# Nanobody variants against a T9SS C-terminal target domain-containing protein

The target is the T9SS C-terminal target domain-containing protein from an Ignavibacteriales bacterium.

Target sequence: MAEKFGKYSYRLKQIDHDGSFKYSNEIEVLIQPGKFSLEQNYPNPFNPSTKISWQSPVRSWQTLKVYDVLGNEVATLLNEEKEAGSYEVEFQSAARLPDGQVGNRQLASGVYIYRLQVYPANSEVGSFTDTKKMILLR

Starting nanobody sequence: QVQLVESGGGLVQAGGSLRLSCAASRSDIRLGPGGWYRQAPGKQRELVADISTSGRTKYADSVKGRFTIARDNAKNTAYLQMNSLKPEDTAVYYCNALFGGAEPEYLWGQGTQVTVSS

The predicted pose of the binder on its target:
């Protein structure tokens, strides 16, 4: 269960015994994830697509890559800087061919590995890496 | 092998200005987010400023209002404009950046000396 992150505005309603009321000034609350995490994809097994979700508590450069069981990279789903937050991407079993060639590559049924790497802007904080397996059943 | 190369250091009198530059040793390298750190003799290395790829900046309190970090994405170069320099700013300044190729890697420069005389 992922929390919804972002900025939210709130105000309080103060109600007296006679039913009269007034509102406070608005306050802003920023809700951000408190930890790094990589979630198990859903659905799993999947056909033809699945969603992969993750969180980062800090602004960071993030990669999310998919490999077959032989260690070959079959997709790069993310390779960019992102703010602290919770994210989701769809992975499809039909991947576009590399080098700009026309057409799609069909992935075979089997086990695939997805790996998240997170590199915080402050290099002295250290990076985060996690992997999980997913099952394509065609 | 990829290194970051700092330039623009030197000797300057208090109240003066210097502009440091940081570029990759290879022209085919695209730099990601990074920043400037400094280390004075006998002290730990400290963050001076950093900048994201979108241009968001962060500064150490000791340099706020005096130093400005910027990047020129067309030249693949980061800059630190240092104004109103004080003797306390004397240090070796290092640039740091993430290399965002197929496998991301943090890169560091060799450092450039900044000396502020009173």
């Amino acid at each position: 269960m992922a929390e919804k992150f972002g900025k939210y505005s709130y105000r309080l309603k103060q109600i007296d015994h006679d039913g009269s009321f007034k509102y406070s000034n608005e306050i802003e609350v920023l809700i951000q994830p408190g930890k790094f995490s990589l979630e198990q994809n859903y659905p799993n097994p999947f056909n033809p697509s699945t969603k992969i979700s993750w969180q980062s508590p800090v602004r960071s450069w993030q990669t999310l890559k998919v490999y077959d069981v032989l260690g070959n990279e079959v997709a790069t789903l993310l390779n960019e800087e992102k703010e602290a937050g919770s994210y989701e991407v769809e992975f499809q079993s039909a991947a576009r061919l590399p080098d700009g060639q026309v057409g799609n590559r069909q992935l075979a049924s089997g086990v695939y590995i997805y790996r998240l790497q997170v590199y915080p802007a402050n290099s002295e904080v250290g990076s985060f890496t996690d992997t999980k397996k997913m099952i394509l059943l065609r | 092998q990829v290194q970051l190369v700092e330039s623009g250091g030197g000797l300057v009198q208090a109240g003066g200005s210097l502009r440091l530059s940081c570029a990759a040793s290879r022209s085919d390298i695209r730099l990601g987010p990074g920043g400037w750190y400094r280390q004075a003799p006998g002290k730990q290395r400290e963050l001076v400023a950093d900048i994201s790829t979108s241009g968001r900046t962060k500064y150490a309190d000791s340099v706020k209002g005096r130093f400005t970090i910027a990047r020129d994405n067309a030249k693949n170069t980061a800059y630190l404009q240092m104004n109103s320099l004080k003797p306390e700013d004397t240090a070796v300044y290092y640039c740091n950046a993430l290399f965002g190729g197929a496998e991301p890697e943090y890169l560091w420069g060799q450092g450039t000396q900044v000396t502020v005389s009173s």

All structures and effects on binding described here are computed, and none has been tested by experiment.

## 1. Candidate D50Y

D50Y, in CDR2, is predicted to bind much more weakly than the starting design, which is the initial reference. Binder D50 forms a salt bridge with target R59, whereas the variant cannot be placed reliably on the target. Tyrosine removes the negative charge and adds bulk, either of which could be responsible.

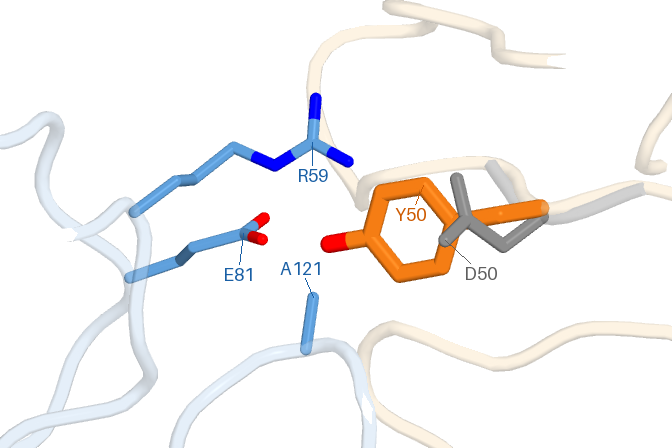
D50Y is laid onto the reference pose near target R59, E81 and A121, with the old side chain gray, the new one orange and target residues blue. Each close-up shows one of several predicted models, with close polar atoms joined by dashes; the text follows the consensus of the predictions, so the two can differ.

## 2. Candidate P104I + Y106D

The CDR3 mutations P104I + Y106D produce a large predicted loss. In the reference, P104 rests against target W61, T63 and Y119, while Y106 contacts target Y119 and S123 and hydrogen-bonds to the P120 backbone. No convincing complex emerges once both rings are replaced, and the two effects cannot be separated.

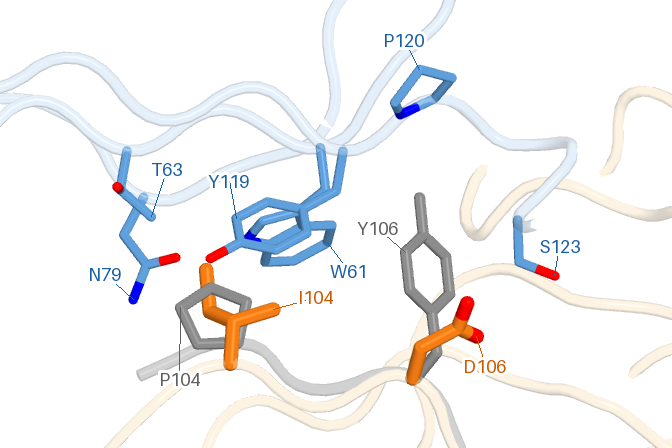
P104I + Y106D is superimposed on the reference pose with target W61, T63, N79, Y119, P120 and S123.

## 3. Candidate L98R

L98R, in CDR3, is predicted to be severely damaging. The leucine lies against the aromatic rings of target W61 and Y119; with arginine, the binding mode becomes uncertain. A long, charged side chain probably suits this largely nonpolar patch poorly.

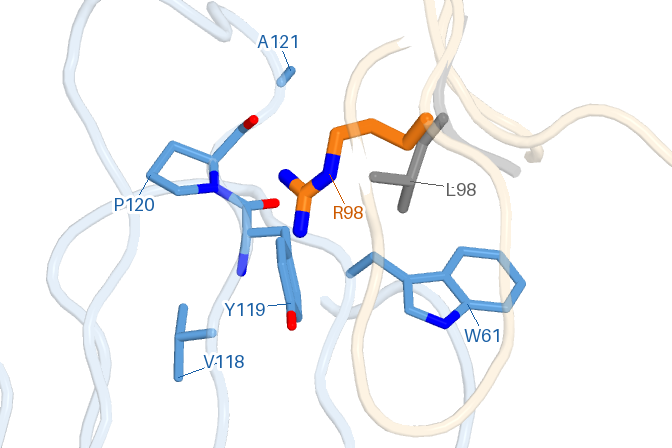
L98R is laid onto the reference pose beside target W61, V118, Y119, P120 and A121.

## 4. Candidate G100D

Predicted binding is far weaker with G100D. This CDR3 glycine only grazes target W61 and N79, and the variant has no dependable bound arrangement. So marginal a contact does not explain the loss, although a carboxylate may be costly beside the tryptophan.

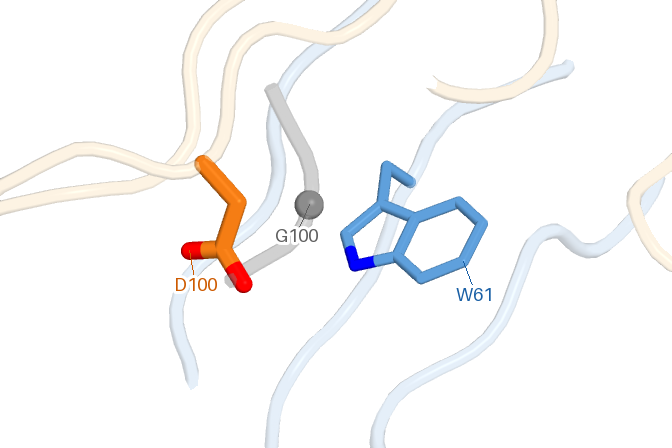
G100D is shown beside target W61.

## 5. Candidate L98I

L98I is predicted to bind much more tightly and becomes the reference. Isoleucine contacts target W61 and Y119 as leucine does, but the surrounding interface shifts. Binder R30 now meets target W61, binder P33 exchanges target W61 for A121, and framework Y37 gains a hydrogen bond to the backbone of that alanine. Branching closer to the main chain may seat the nanobody better while preserving the nonpolar contact.

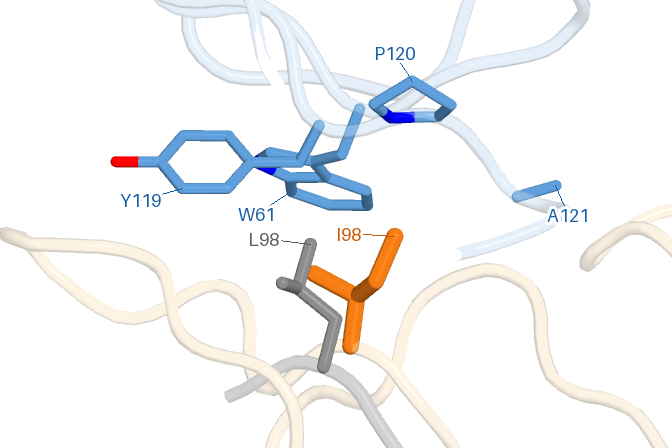
L98I is shown among target W61, Y119, P120 and A121.

## 6. Candidate D50N

D50N greatly reduces predicted binding relative to the L98I reference. Asparagine is close to aspartate in size but cannot form its salt bridge with target R59, and modelling yields no trustworthy complex. Together with D50Y, this suggests that the charge itself is needed.

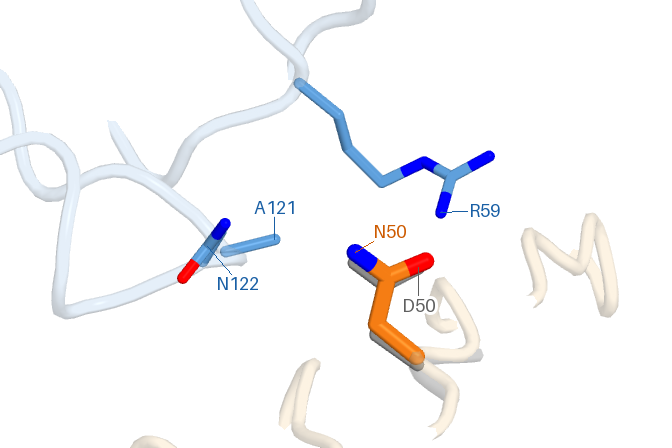
D50N is superimposed on the reference pose near target R59, A121 and N122.

## 7. Candidate I51E + N96T

A large predicted loss follows I51E + N96T. In the reference, I51 in CDR2 only brushes target R59, as N96 in CDR3 does target S123. The variant's placement is unresolved. Position 51 usually faces into the nanobody fold, where a charge could be disruptive, but neither mutation is examined alone.

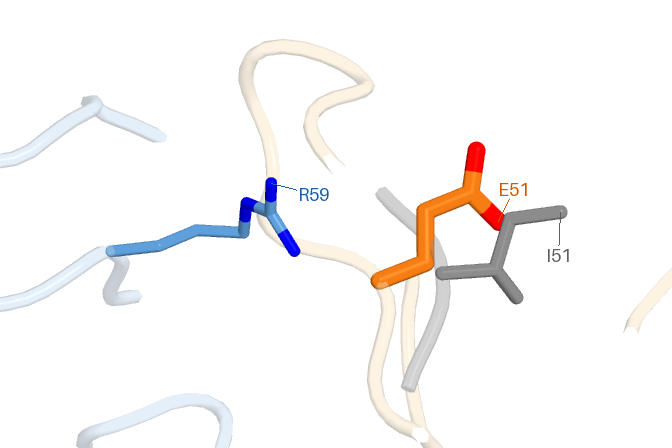
I51E is laid onto the reference pose beside target R59.

## 8. Candidate S52N + G101T

S52N + G101T is predicted to be highly damaging. Binder S52 sits against target R59, and the backbone of binder G101 hydrogen-bonds to target N79; the double mutant finds no well-defined orientation. Asparagine might crowd the arginine, or threonine might restrict a loop conformation that glycine allows.

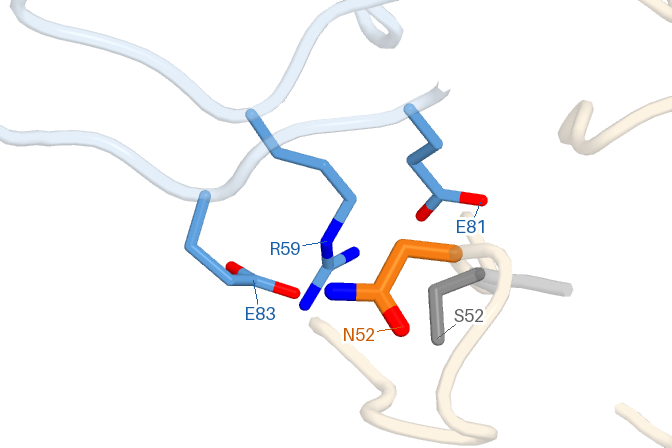
S52N is overlaid on the reference pose with target R59, E81 and E83.

## 9. Candidate P104Y

With P104Y, predicted binding is much weaker. The reference proline nestles against target W61, T63 and Y119 and makes a backbone hydrogen bond to Y119. No reliable interface is obtained with tyrosine, which may be too large for the site and lacks proline's backbone constraint.

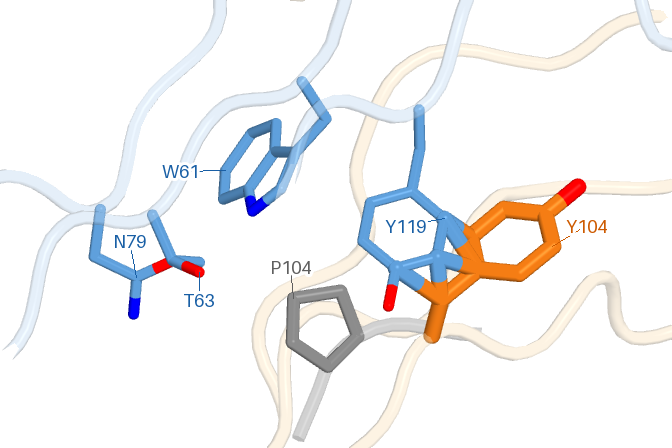
P104Y is shown with target W61, T63, N79 and Y119.

## 10. Candidate I98Y

I98Y is predicted to bind far more weakly. Isoleucine's contacts with target W61 and Y119 give way to an uncertain binding mode. Since arginine also fares badly and isoleucine outperforms leucine, the site appears to favor a compact aliphatic group of a particular shape.

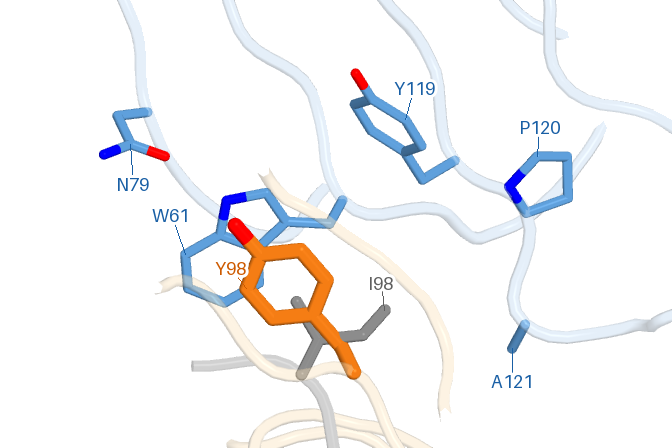
I98Y is shown among target W61, N79, Y119, P120 and A121.

## 11. Candidate I51L + P104V

Predicted binding is sharply reduced by I51L + P104V. Binder I51 has only a glancing contact with target R59, whereas binder P104 engages target W61, T63 and Y119. Both replacements remain nonpolar, yet the complex cannot be modelled with confidence. P104Y makes the loss of proline a plausible cause, although I51L may contribute.

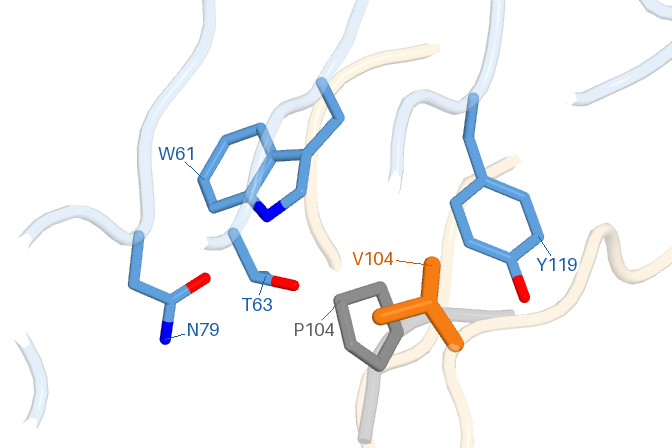
P104V is shown beside target W61, T63, N79 and Y119.

## 12. Candidate P104K

P104K brings a large predicted loss. A flexible, charged chain replaces the ring that fits against target W61, T63 and Y119, and no credible placement results. Candidates with aliphatic, aromatic and basic replacements all fare badly, suggesting a need for proline's compact shape or rigidity.

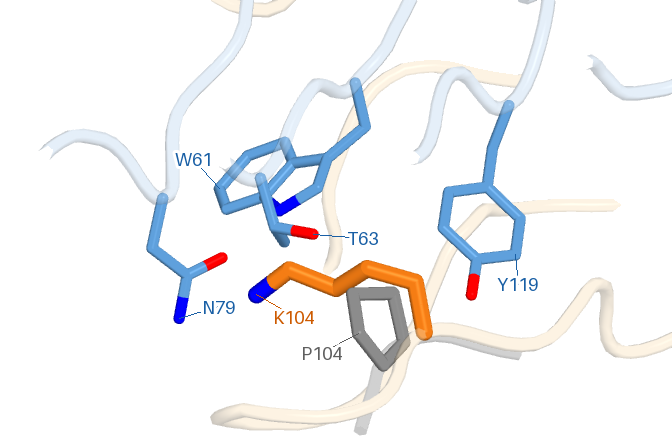
P104K is laid onto the reference pose near target W61, T63, N79 and Y119.

## 13. Candidate K58D

K58D, in CDR2, is predicted to be advantageous and joins L98I in the reference. The lysine has no persistent contact with the target, whereas aspartate forms a salt bridge with target R59. Reversing the charge probably complements binder D50, giving that arginine a more acidic environment.

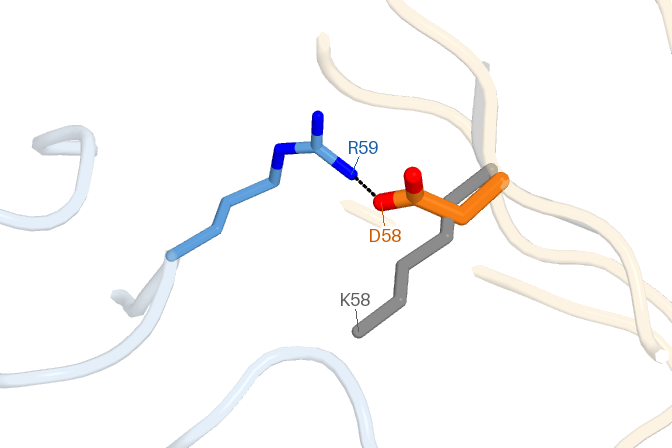
K58D is shown with target R59.

## 14. Candidate G100A

G100A leaves predicted binding essentially unchanged and is not carried forward. Alanine settles against target W61, which glycine only skims. Binder P33 moves from target A121 to W61, binder E103 gains a salt bridge with target R115, and binder P104 gains a backbone hydrogen bond to target Y119. Binder R30, however, loses its contacts with target W61 and the N79 backbone. These changes may offset one another. The tolerance of alanine suggests that aspartate's charge or greater size underlies the G100D result.

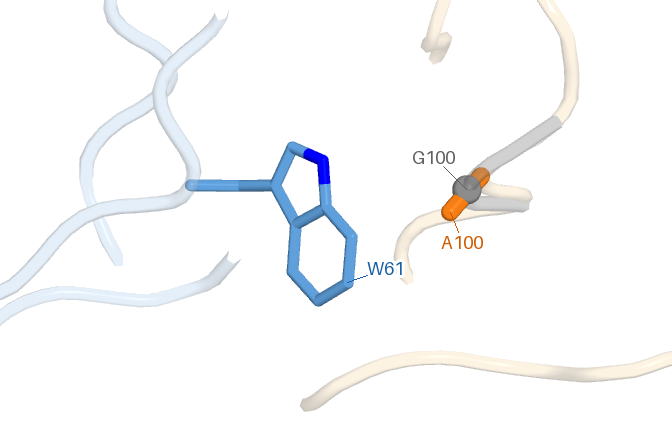
G100A is shown next to target W61.

## 15. Candidate N96E

N96E is predicted to bind more weakly, so the reference stands. Asparagine makes only light contact with target S123, and glutamate similarly light contact with target A121 and S123. These contacts do not account for the loss.

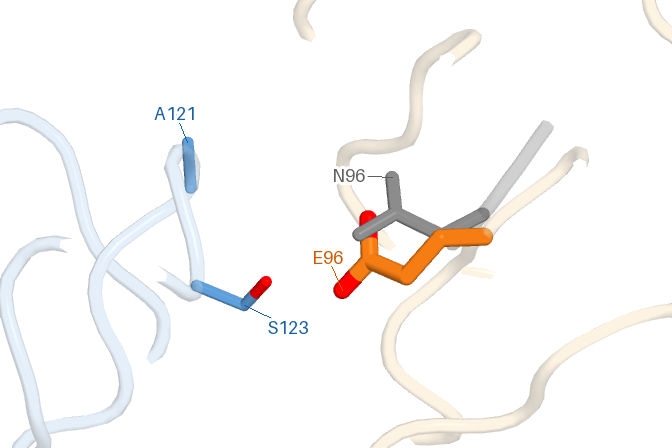
N96E is shown near target A121 and S123.

## 16. Candidate G34M + F99L

G34M + F99L, in CDR1 and CDR3 respectively, gives a predicted gain, and both mutations enter the reference. Neither position contacts the target consistently, before or after. Binder R56 no longer lies close to the like charge of target R59, which may ease repulsion. An indirect effect on loop support is plausible, but neither mutation can be credited individually.

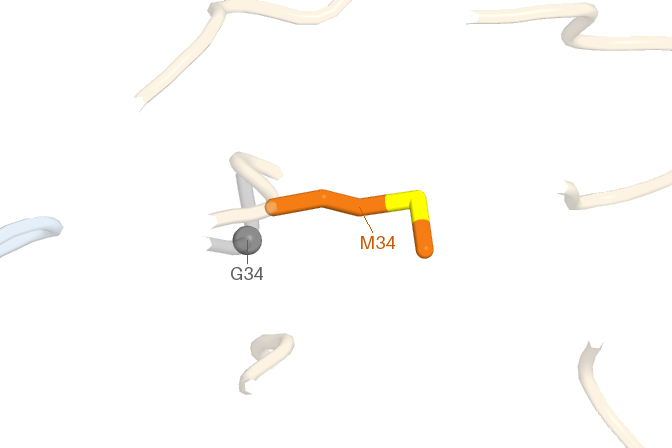
G34M is shown with no target residue close enough to be drawn.

## The final design and what the target favors

The best design overall carries G34M + K58D + L98I + F99L. It is predicted to bind much more tightly than the starting nanobody, and its interface is modelled with confidence.

Final sequence: QVQLVESGGGLVQAGGSLRLSCAASRSDIRLGPMGWYRQAPGKQRELVADISTSGRTDYADSVKGRFTIARDNAKNTAYLQMNSLKPEDTAVYYCNAILGGAEPEYLWGQGTQVTVSS

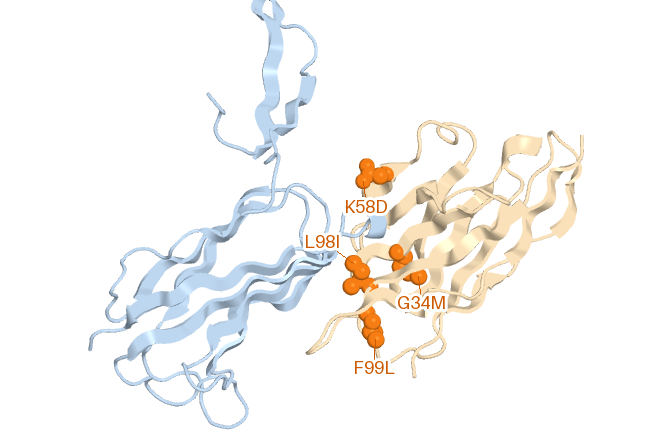
The final complex shows the target in pale blue and the binder in pale orange, with side chains that differ from the start as orange spheres.

The predictions favor compact, nonpolar side chains against target W61 and Y119, specifically isoleucine at binder position 98 and proline at 104. Binder R30 and Y106 extend this packing. Nearby, the backbones of binder G101 and A102 hydrogen-bond to target N79 and K65 respectively, and binder E103 pairs with that lysine.

Around target R59, the predictions favor negative charge, supplied by aspartates at binder positions 50 and 58. Binder T53 adds hydrogen bonds to target E81, and framework Y37 to the target backbone at A121 and S123, although neither binder position is varied. Away from direct contact, binder M34 and L99 are favored as a pair.

The models argue against neutralizing position 50, putting a charged or aromatic residue at 98, or replacing the proline at 104. Position 100 is best kept small and neutral, as glycine or alanine. Added acidity is predicted to help at 58, where it pairs with target R59, but to weaken binding at 96 and 100.